The binder, an antibody Fv, covers a patch of the plasmid maintenance system killer protein where an acidic loop lies beside a hydrophobic spot and a short helical stretch. Every structure and every effect on binding described here is computed, and none is measured.

Target sequence: MTKRDTKSIASFKCKKTEQIFNRNSVPKFQAIEKAALRKLDQISVSKDLNDLRTPPGNKLHPLSGDRKGQHAIKINDQWRVCFTWEDDQAHGVEIIDYH

Starting heavy and light variable domains: VH: QVQLQQSDAELVKPGASVKISCKASGYTFTNYRIHWVKQKPEQGLEWIGYIDPKYGNTKYNEKFKGKATLTADKSSSTAYMQLNSLTSEDSAVYFCKMNKRHYWGQGTTLTVSS VL: DIVMTQSQKFMSTSLGNRVSVTCKASQNVMNMVAWFQQKPGQSPKTLIYSASNRLSGVPDRFTGSGSGTDFTLTINNVQSEDLAEYFCQQYFSFPYTFGGGTKLEIK

In silico complex, binder last:
């Protein structure tokens, strides 16, 4: 293996989210599979949190309440990817229903 | 207990190179990135870059590209910063640190003097 | 590069007073700001991360507040051991950058 294995995703909170990232089908996420994978791939290659402000449709924002300390990017009007950004990596990555 | 132990102070001549070490203990070395910071009196603190010991990848502040080279040795749990073509502007205290665990090394004073 | 500005380089106060050290980012950094304390001859120590989260072992008289571009470290009931220099840092965007520092003196 000669290619660098660089990851900005340190961990997943949810096994189904990890399966999407690994290009596996997940029935719960079937309707958003392509969009979700695109967002997860964006997170995985990000160098800093600021990279995730592009494209603007990500609507990168910090979360509050029970998820204080986390950030989210938008998949669509219903679904988002949540994570804690620490030490230049995303931790506890999870697709959530956010309406 | 987590510790970052840096190498001793250095007195060197202009034009030389120096390699500062940062030996980690008390945790799994490959789990956390090592950042480097320069401190001069009156100029404050500057972030130099990091190395990820697991993958070997680095990120540099553009100001320090060509000046600093960051490496890590997994077998000794040690990160290194090499500084090249030294001038008096490189005289400073240099720290290694872990951002996630919030630990700092004790600092290494570099004095570049003719 | 994102510039972190600490407009007051020196501050003087008396024991028991409340002081506020300010830090302004040139761009929105969300809550990705840390505060450090450095006593003479020592390495910096992290007090606050994510703008308002105090590290374990840091006295609760230290509080952090703010988001976006304006951040404040407040020291309530200043003690003699609080004589130090205080730095903010953004870690939202590379390169990570520090404020110029604020030296706290006690009259």

Numbering runs sequentially along each chain. Binder residues are marked heavy or light, and all others belong to the target. At the start, the heavy chain mainly meets Glu86, Asp87, Asp88 and Gln89. The light chain covers Lys47 to Asn50, Arg53, Leu60 to Pro62 and Trp85, and also reaches Asp88. Each trial is made on the parent, the best design so far.

## Trial 1: heavy 33

What's the likely effect of heavy p.Arg33Gly? Likely a loss in binding, so the parent stays.

In CDR-H1, heavy Arg33 forms a salt bridge with Asp88, hydrogen-bonds to the Asp87–Asp88 loop and rests against Asp87 and Gln89. Glycine offers neither charge nor reach, which probably explains why the variant has no reliable placement on the target.

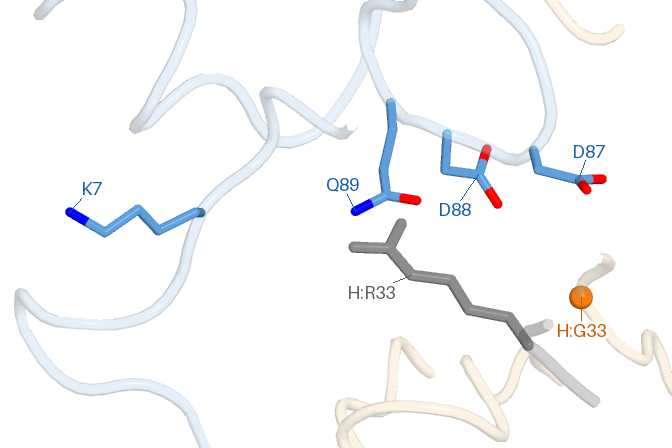
Heavy p.Arg33Gly near Asp87, Asp88 and Gln89, with the old side chain gray, the new one orange and target residues blue. Only one of the repeated predictions is pictured each time, with dashes for its possible hydrogen bonds; only those that persist from model to model count as bonds in the text.

## Trial 2: light 96

How does light p.Tyr96Arg alter the way the binder recognises the target? Predicted recognition improves greatly, and this variant becomes the parent.

Light Tyr96, in CDR-L3, lies against Asp88 and hydrogen-bonds to it. Arginine forms salt bridges with both Asp48 and Asp88, a natural match for neighbouring carboxylates. The binder also shifts: heavy Arg33 trades its hydrogen bonds at Asp87 and Asp88 for one to the Lys47 backbone, and heavy Asp52 approaches the like-charged Asp5. The gain may reflect this new seating as well as the charge.

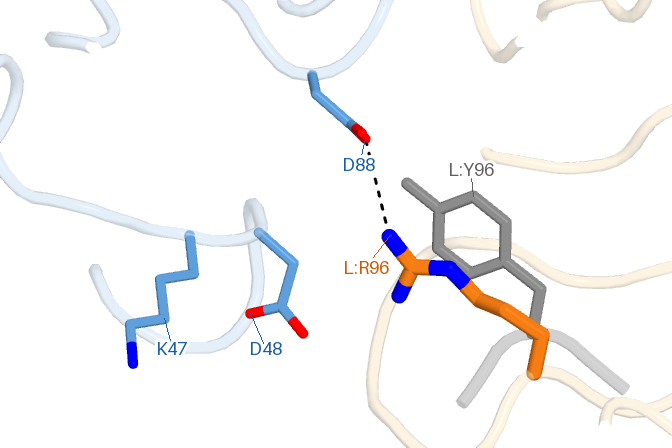
Light p.Tyr96Arg with Lys47, Asp48 and Asp88.

## Trial 3: light 94

Should light p.Phe94Arg go into the affinity-maturation round? No; it is predicted to undermine binding severely.

Light Phe94, in CDR-L3, lies across Lys47 and Asp48. Arginine keeps the backbone hydrogen bond to Asp48 and adds a salt bridge there, but gives up the packing on Lys47. As the binder shifts, heavy Arg33 loses Lys47 and its salt bridge with Asp88. A new ion pair apparently cannot replace the ring's fit.

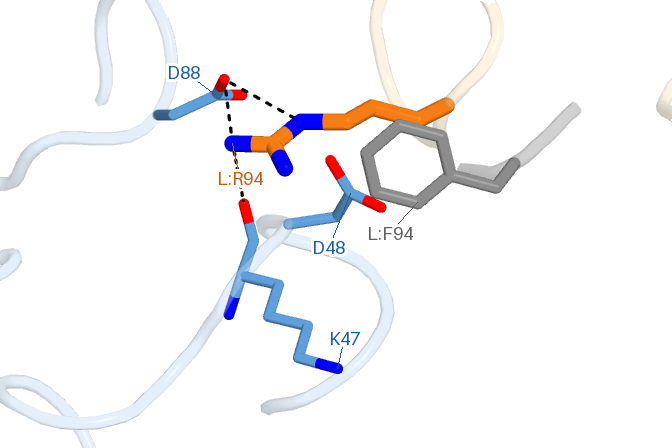
Light p.Phe94Arg with Lys47, Asp48 and Asp88.

## Trial 4: heavy 100

How, does heavy p.Lys100Asp change binding to the target? It sharply erodes modelled binding and is dropped.

Heavy Lys100, in CDR-H3, leans on Asp87, whereas the shorter aspartate hardly reaches it. The binder moves, and heavy Asp52 loses its hydrogen bond to the Thr6 backbone. A negative charge is probably unwelcome beside this acidic loop.

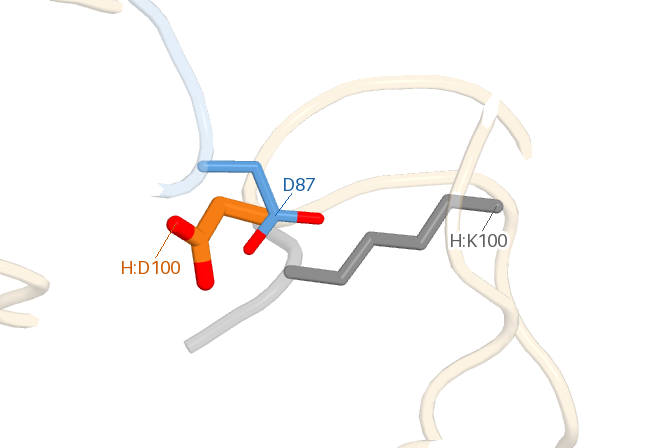
Heavy p.Lys100Asp beside Asp87.

## Trial 5: heavy 50

How would heavy p.Tyr50Asn change the interaction with the target? The prediction is that it would weaken it considerably, so tyrosine stays.

Heavy Tyr50, in CDR-H2, presses against Asp5 and hydrogen-bonds to it. With asparagine, no dependable complex emerges. An amide can hydrogen-bond too, but this one is probably too short to stand in for the ring and its hydroxyl.

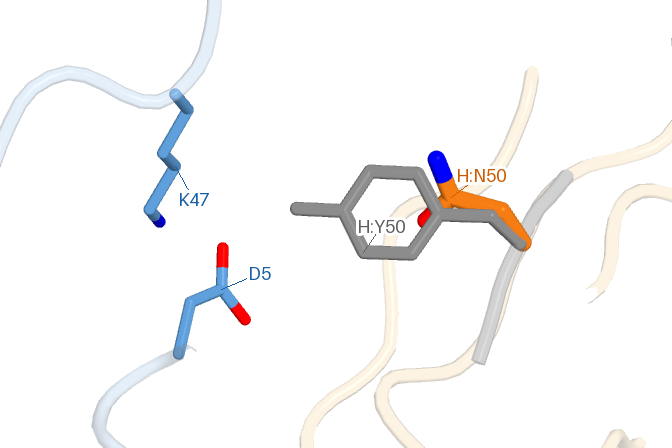
Heavy p.Tyr50Asn, overlaid on the parent's pose, with Asp5 and Lys47.

## Trial 6: light 92

Is light p.Phe92Trp positive, negative or null for affinity? Strongly negative, by prediction, and the parent is unchanged.

Light Phe92, in CDR-L3, nestles against Leu49, Asn50 and Arg53, while its backbone hydrogen-bonds with that of Asn50. The tryptophan variant finds no settled position. Since both residues are aromatic, this site may demand a particular size and shape.

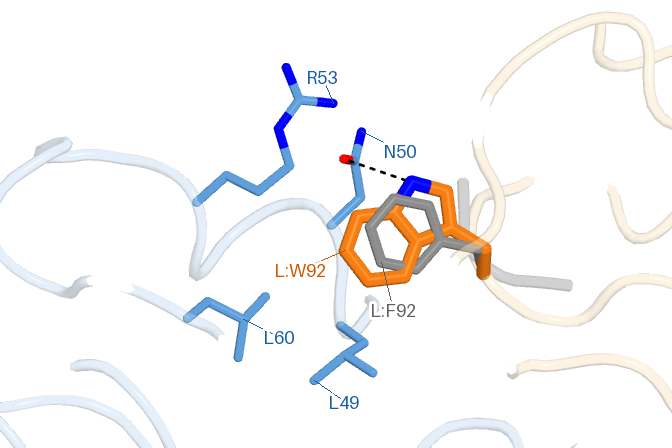
Light p.Phe92Trp with Leu49, Asn50, Arg53 and Leu60.

## Trial 7: light 94

What's the likely effect of light p.Phe94Glu? Likely a large loss in binding, so it is set aside.

Glutamate might seem a partner for Lys47, but it would also sit beside Asp48, and the variant cannot be placed with confidence. With both charges faring badly here, the simplest inference is that Lys47 and Asp48 are better covered by the flat, nonpolar face of light Phe94.

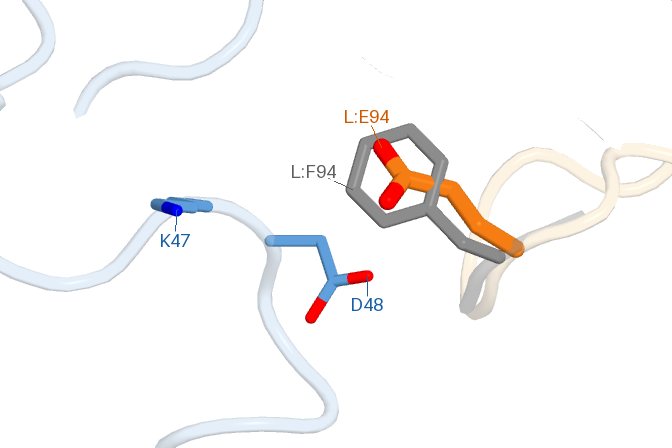
Light p.Phe94Glu, overlaid on the parent's pose, with Lys47 and Asp48.

## Trial 8: heavy 55

How does heavy p.Tyr55Phe alter the way the binder recognises the target? Computed recognition worsens greatly, and the parent stands.

Heavy Tyr55, in CDR-H2, lies along Arg4, Asp5 and Thr6. Phenylalanine removes only the hydroxyl, yet the variant's placement becomes uncertain. That hydroxyl shows no hydrogen bond to the target in the parent, so the contacts do not explain the result.

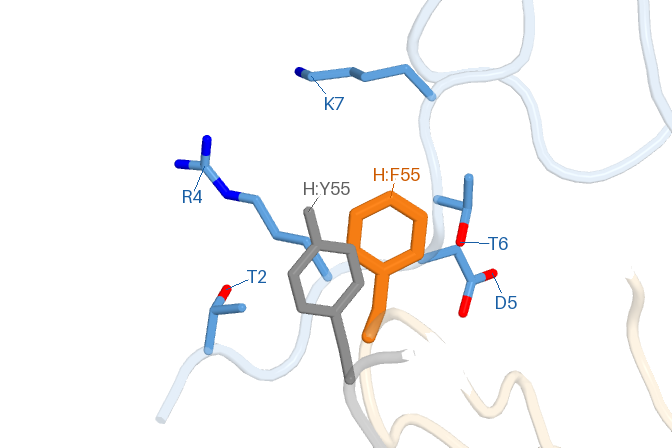
Heavy p.Tyr55Phe, overlaid on the parent's pose, with Arg4, Asp5 and Thr6.

## Trial 9: light 32

Should light p.Met32Gln go into the affinity-maturation round? Yes; it is predicted to boost binding greatly, and it joins light Arg96 in the new parent.

Light Met32, in CDR-L1, touches Leu49 and Trp85. Glutamine, of similar length, stays against Leu49 and hydrogen-bonds to the Trp85 backbone. Satisfying a polar backbone group beside a hydrophobic spot plausibly accounts for the gain, even though heavy Asn57 loses its packing on Arg4.

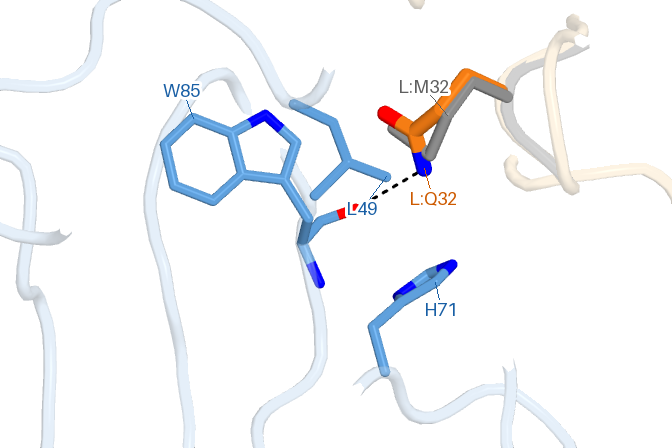
Light p.Met32Gln with Leu49, His71 and Trp85.

## Trial 10: light 96

How, briefly, does light p.Arg96Glu change binding to the target? It erodes predicted binding badly, so arginine stays.

The salt bridges from light Arg96 to Asp48 and Asp88 disappear, and the new carboxylate sits close to Asp88. Repulsion is a likely cause, although a charge reversal cannot separate that cost from the loss of attraction.

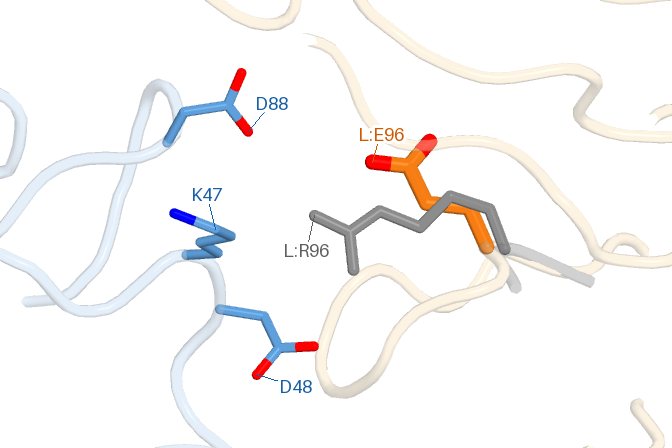
Light p.Arg96Glu with Lys47, Asp48 and Asp88.

## Trial 11: heavy 54 and light 93

How would heavy p.Lys54Thr + light p.Ser93Thr change the interaction with the target? The pair is expected to weaken it, and neither is kept.

In CDR-H2, heavy Lys54 only grazes Thr6, while threonine hydrogen-bonds to Lys7. In CDR-L3, light Ser93 touches Asn50, and threonine adds a hydrogen bond there. Heavy Thr30 and heavy Asp52 also engage Lys7, but heavy Asp52 loses a hydrogen bond to Thr6, and heavy Tyr55 leaves Arg4 and Asp5. These losses may outweigh the new bonds, though neither replacement can be blamed alone.

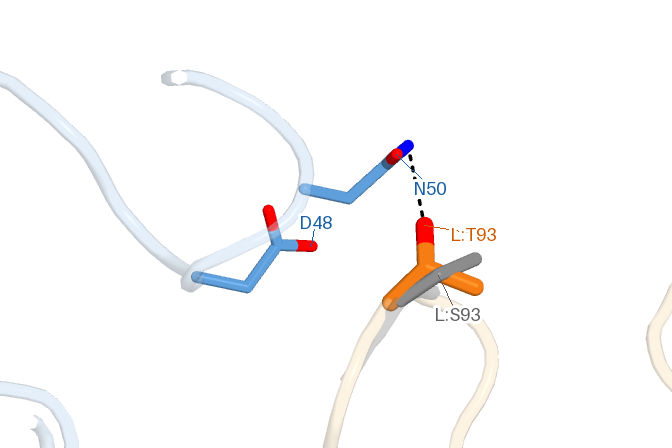
Light p.Ser93Thr with Asp48 and Asn50.

## Trial 12: heavy 57 and light 92

Is heavy p.Asn57Arg + light p.Phe92Leu positive, negative or null for affinity? Most likely strongly negative, as modelled, so both are dropped.

Heavy Asn57, in CDR-H2, hydrogen-bonds to Asp5 and the Arg4 backbone, and light Phe92 sits against Leu49, Asn50 and Arg53. The variant has no trustworthy arrangement. Arginine may crowd the target near Arg4, and leucine may fill the ring's space poorly, but the effects cannot be separated.

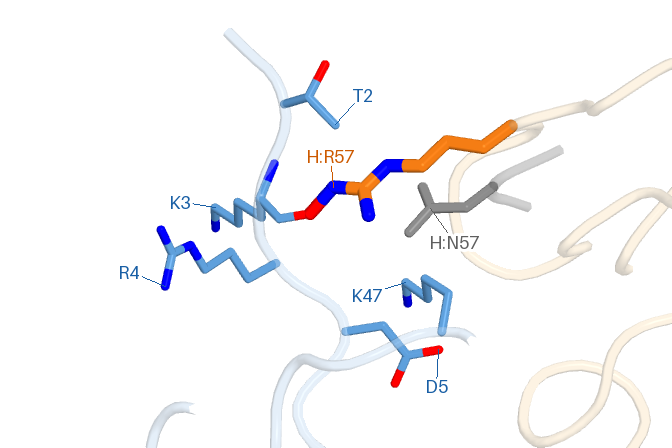
Heavy p.Asn57Arg with Lys3, Arg4, Asp5 and Lys47.

## Trial 13: heavy 57 and light 96

What's the likely effect of heavy p.Asn57Gly + light p.Arg96Ser? Likely a gain in binding, and both pass into the new parent.

Heavy Gly57 gives up asparagine's contacts with Asp5 and forms a backbone-to-backbone hydrogen bond with Arg4. Light Ser96 loses the salt bridges to Asp48 and Asp88 and has no lasting target contact. Meanwhile, heavy Arg33 gains a salt bridge with Asp5, and heavy Tyr50 regains its packing and hydrogen bond there. Smaller side chains may give these neighbours room, though neither replacement earns the credit alone. Light Arg96, helpful earlier, is evidently dispensable in this setting.

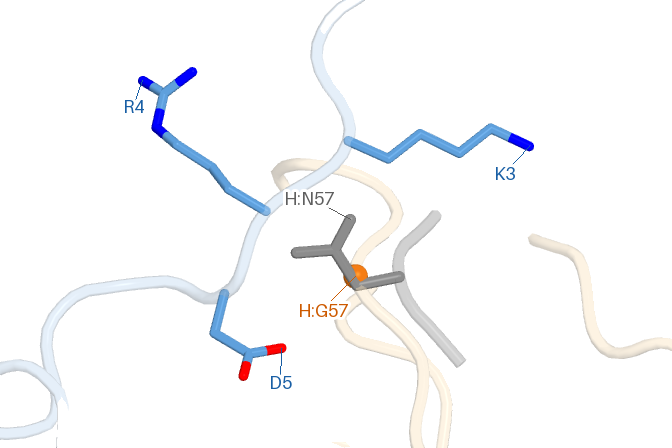
Heavy p.Asn57Gly with Lys3, Arg4 and Asp5.

## Trial 14: light 93

How does light p.Ser93Met alter the way the binder recognises the target? Predicted recognition worsens markedly, so serine remains.

In this parent, light Ser93 touches Asn50 and hydrogen-bonds to it. Methionine is longer and has no hydroxyl, and the variant lacks a convincing fit. The threonine tried earlier in a pair also brings no gain, so space here may be tight.

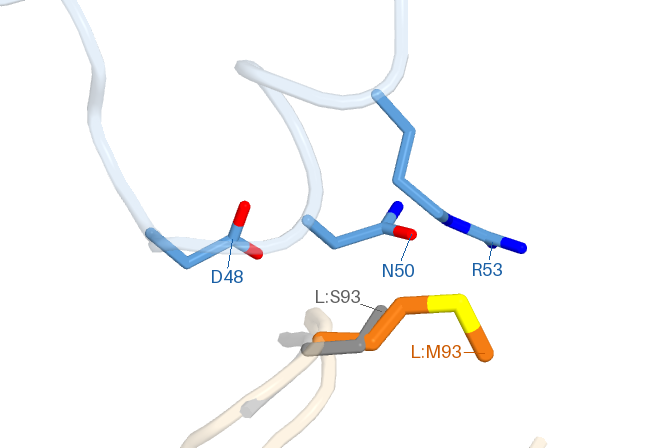
Light p.Ser93Met with Asp48, Asn50 and Arg53.

## Trial 15: light 49 and light 92

Should light p.Tyr49Ser + light p.Phe92Asn go into the affinity-maturation round? No; the pair seems to undermine modelled binding severely.

Light Tyr49, a framework residue, rests on Glu86, and light Phe92 covers Leu49, Asn50 and Arg53. With small polar side chains in place of these rings, no clear binding position emerges. Lost packing is a plausible cause, but either replacement could be responsible.

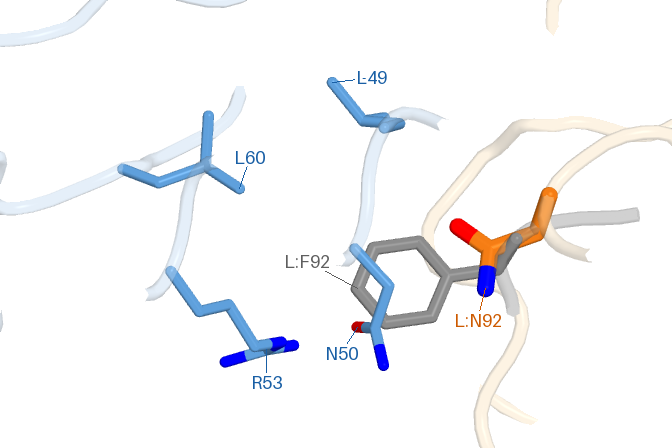
Light p.Phe92Asn with Leu49, Asn50, Arg53 and Leu60.

## The design and its target

The best design comes from trial 13 and carries heavy p.Asn57Gly + light p.Met32Gln + light p.Tyr96Ser relative to the start. Its interface is confidently modelled, and its predicted binding is far better than that of the starting design.

Final sequences: VH: QVQLQQSDAELVKPGASVKISCKASGYTFTNYRIHWVKQKPEQGLEWIGYIDPKYGGTKYNEKFKGKATLTADKSSSTAYMQLNSLTSEDSAVYFCKMNKRHYWGQGTTLTVSS VL: DIVMTQSQKFMSTSLGNRVSVTCKASQNVMNQVAWFQQKPGQSPKTLIYSASNRLSGVPDRFTGSGSGTDFTLTINNVQSEDLAEYFCQQYFSFPSTFGGGTKLEIK

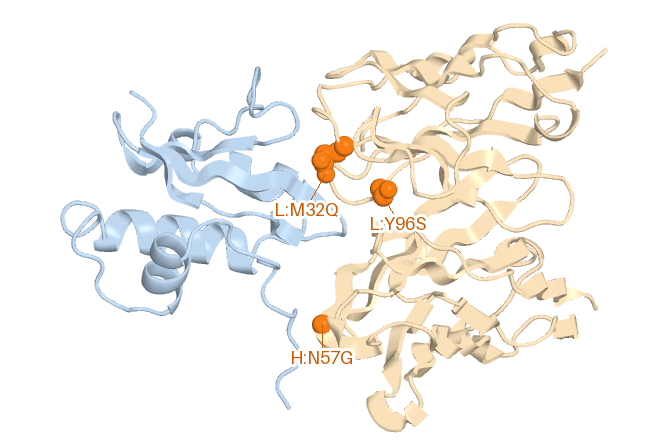
The whole final complex, with the target pale blue, the binder pale orange and side chains that differ from the start as orange spheres.

The predictions favor positive and polar groups facing the target's acidic residues. Heavy Arg33 bridges Asp5 and Asp88, heavy Lys100 and heavy Arg101 meet Asp87, and heavy His35 and heavy Asn99 hydrogen-bond to Asp88. Of these, only heavy 33 and heavy 100 are tested by replacement.

They also favor phenylalanine at light 92 against Leu49, Asn50 and Arg53, and at light 94 across Lys47 and Asp48, with a small serine between them at light 93. Glutamine at light 32 suits the Trp85 backbone. The segment from Arg4 to Thr6 prefers tyrosines at heavy 50 and heavy 55, and glycine at heavy 57 does well when paired with serine at light 96.

The predictions argue against acidic residues at heavy 100 or light 96, either charge at light 94, and removing the side chain of heavy Arg33. They also discourage replacing the interface's aromatic rings at heavy 50, heavy 55 and light 92, or trading existing packing for an extra salt bridge or hydrogen bond.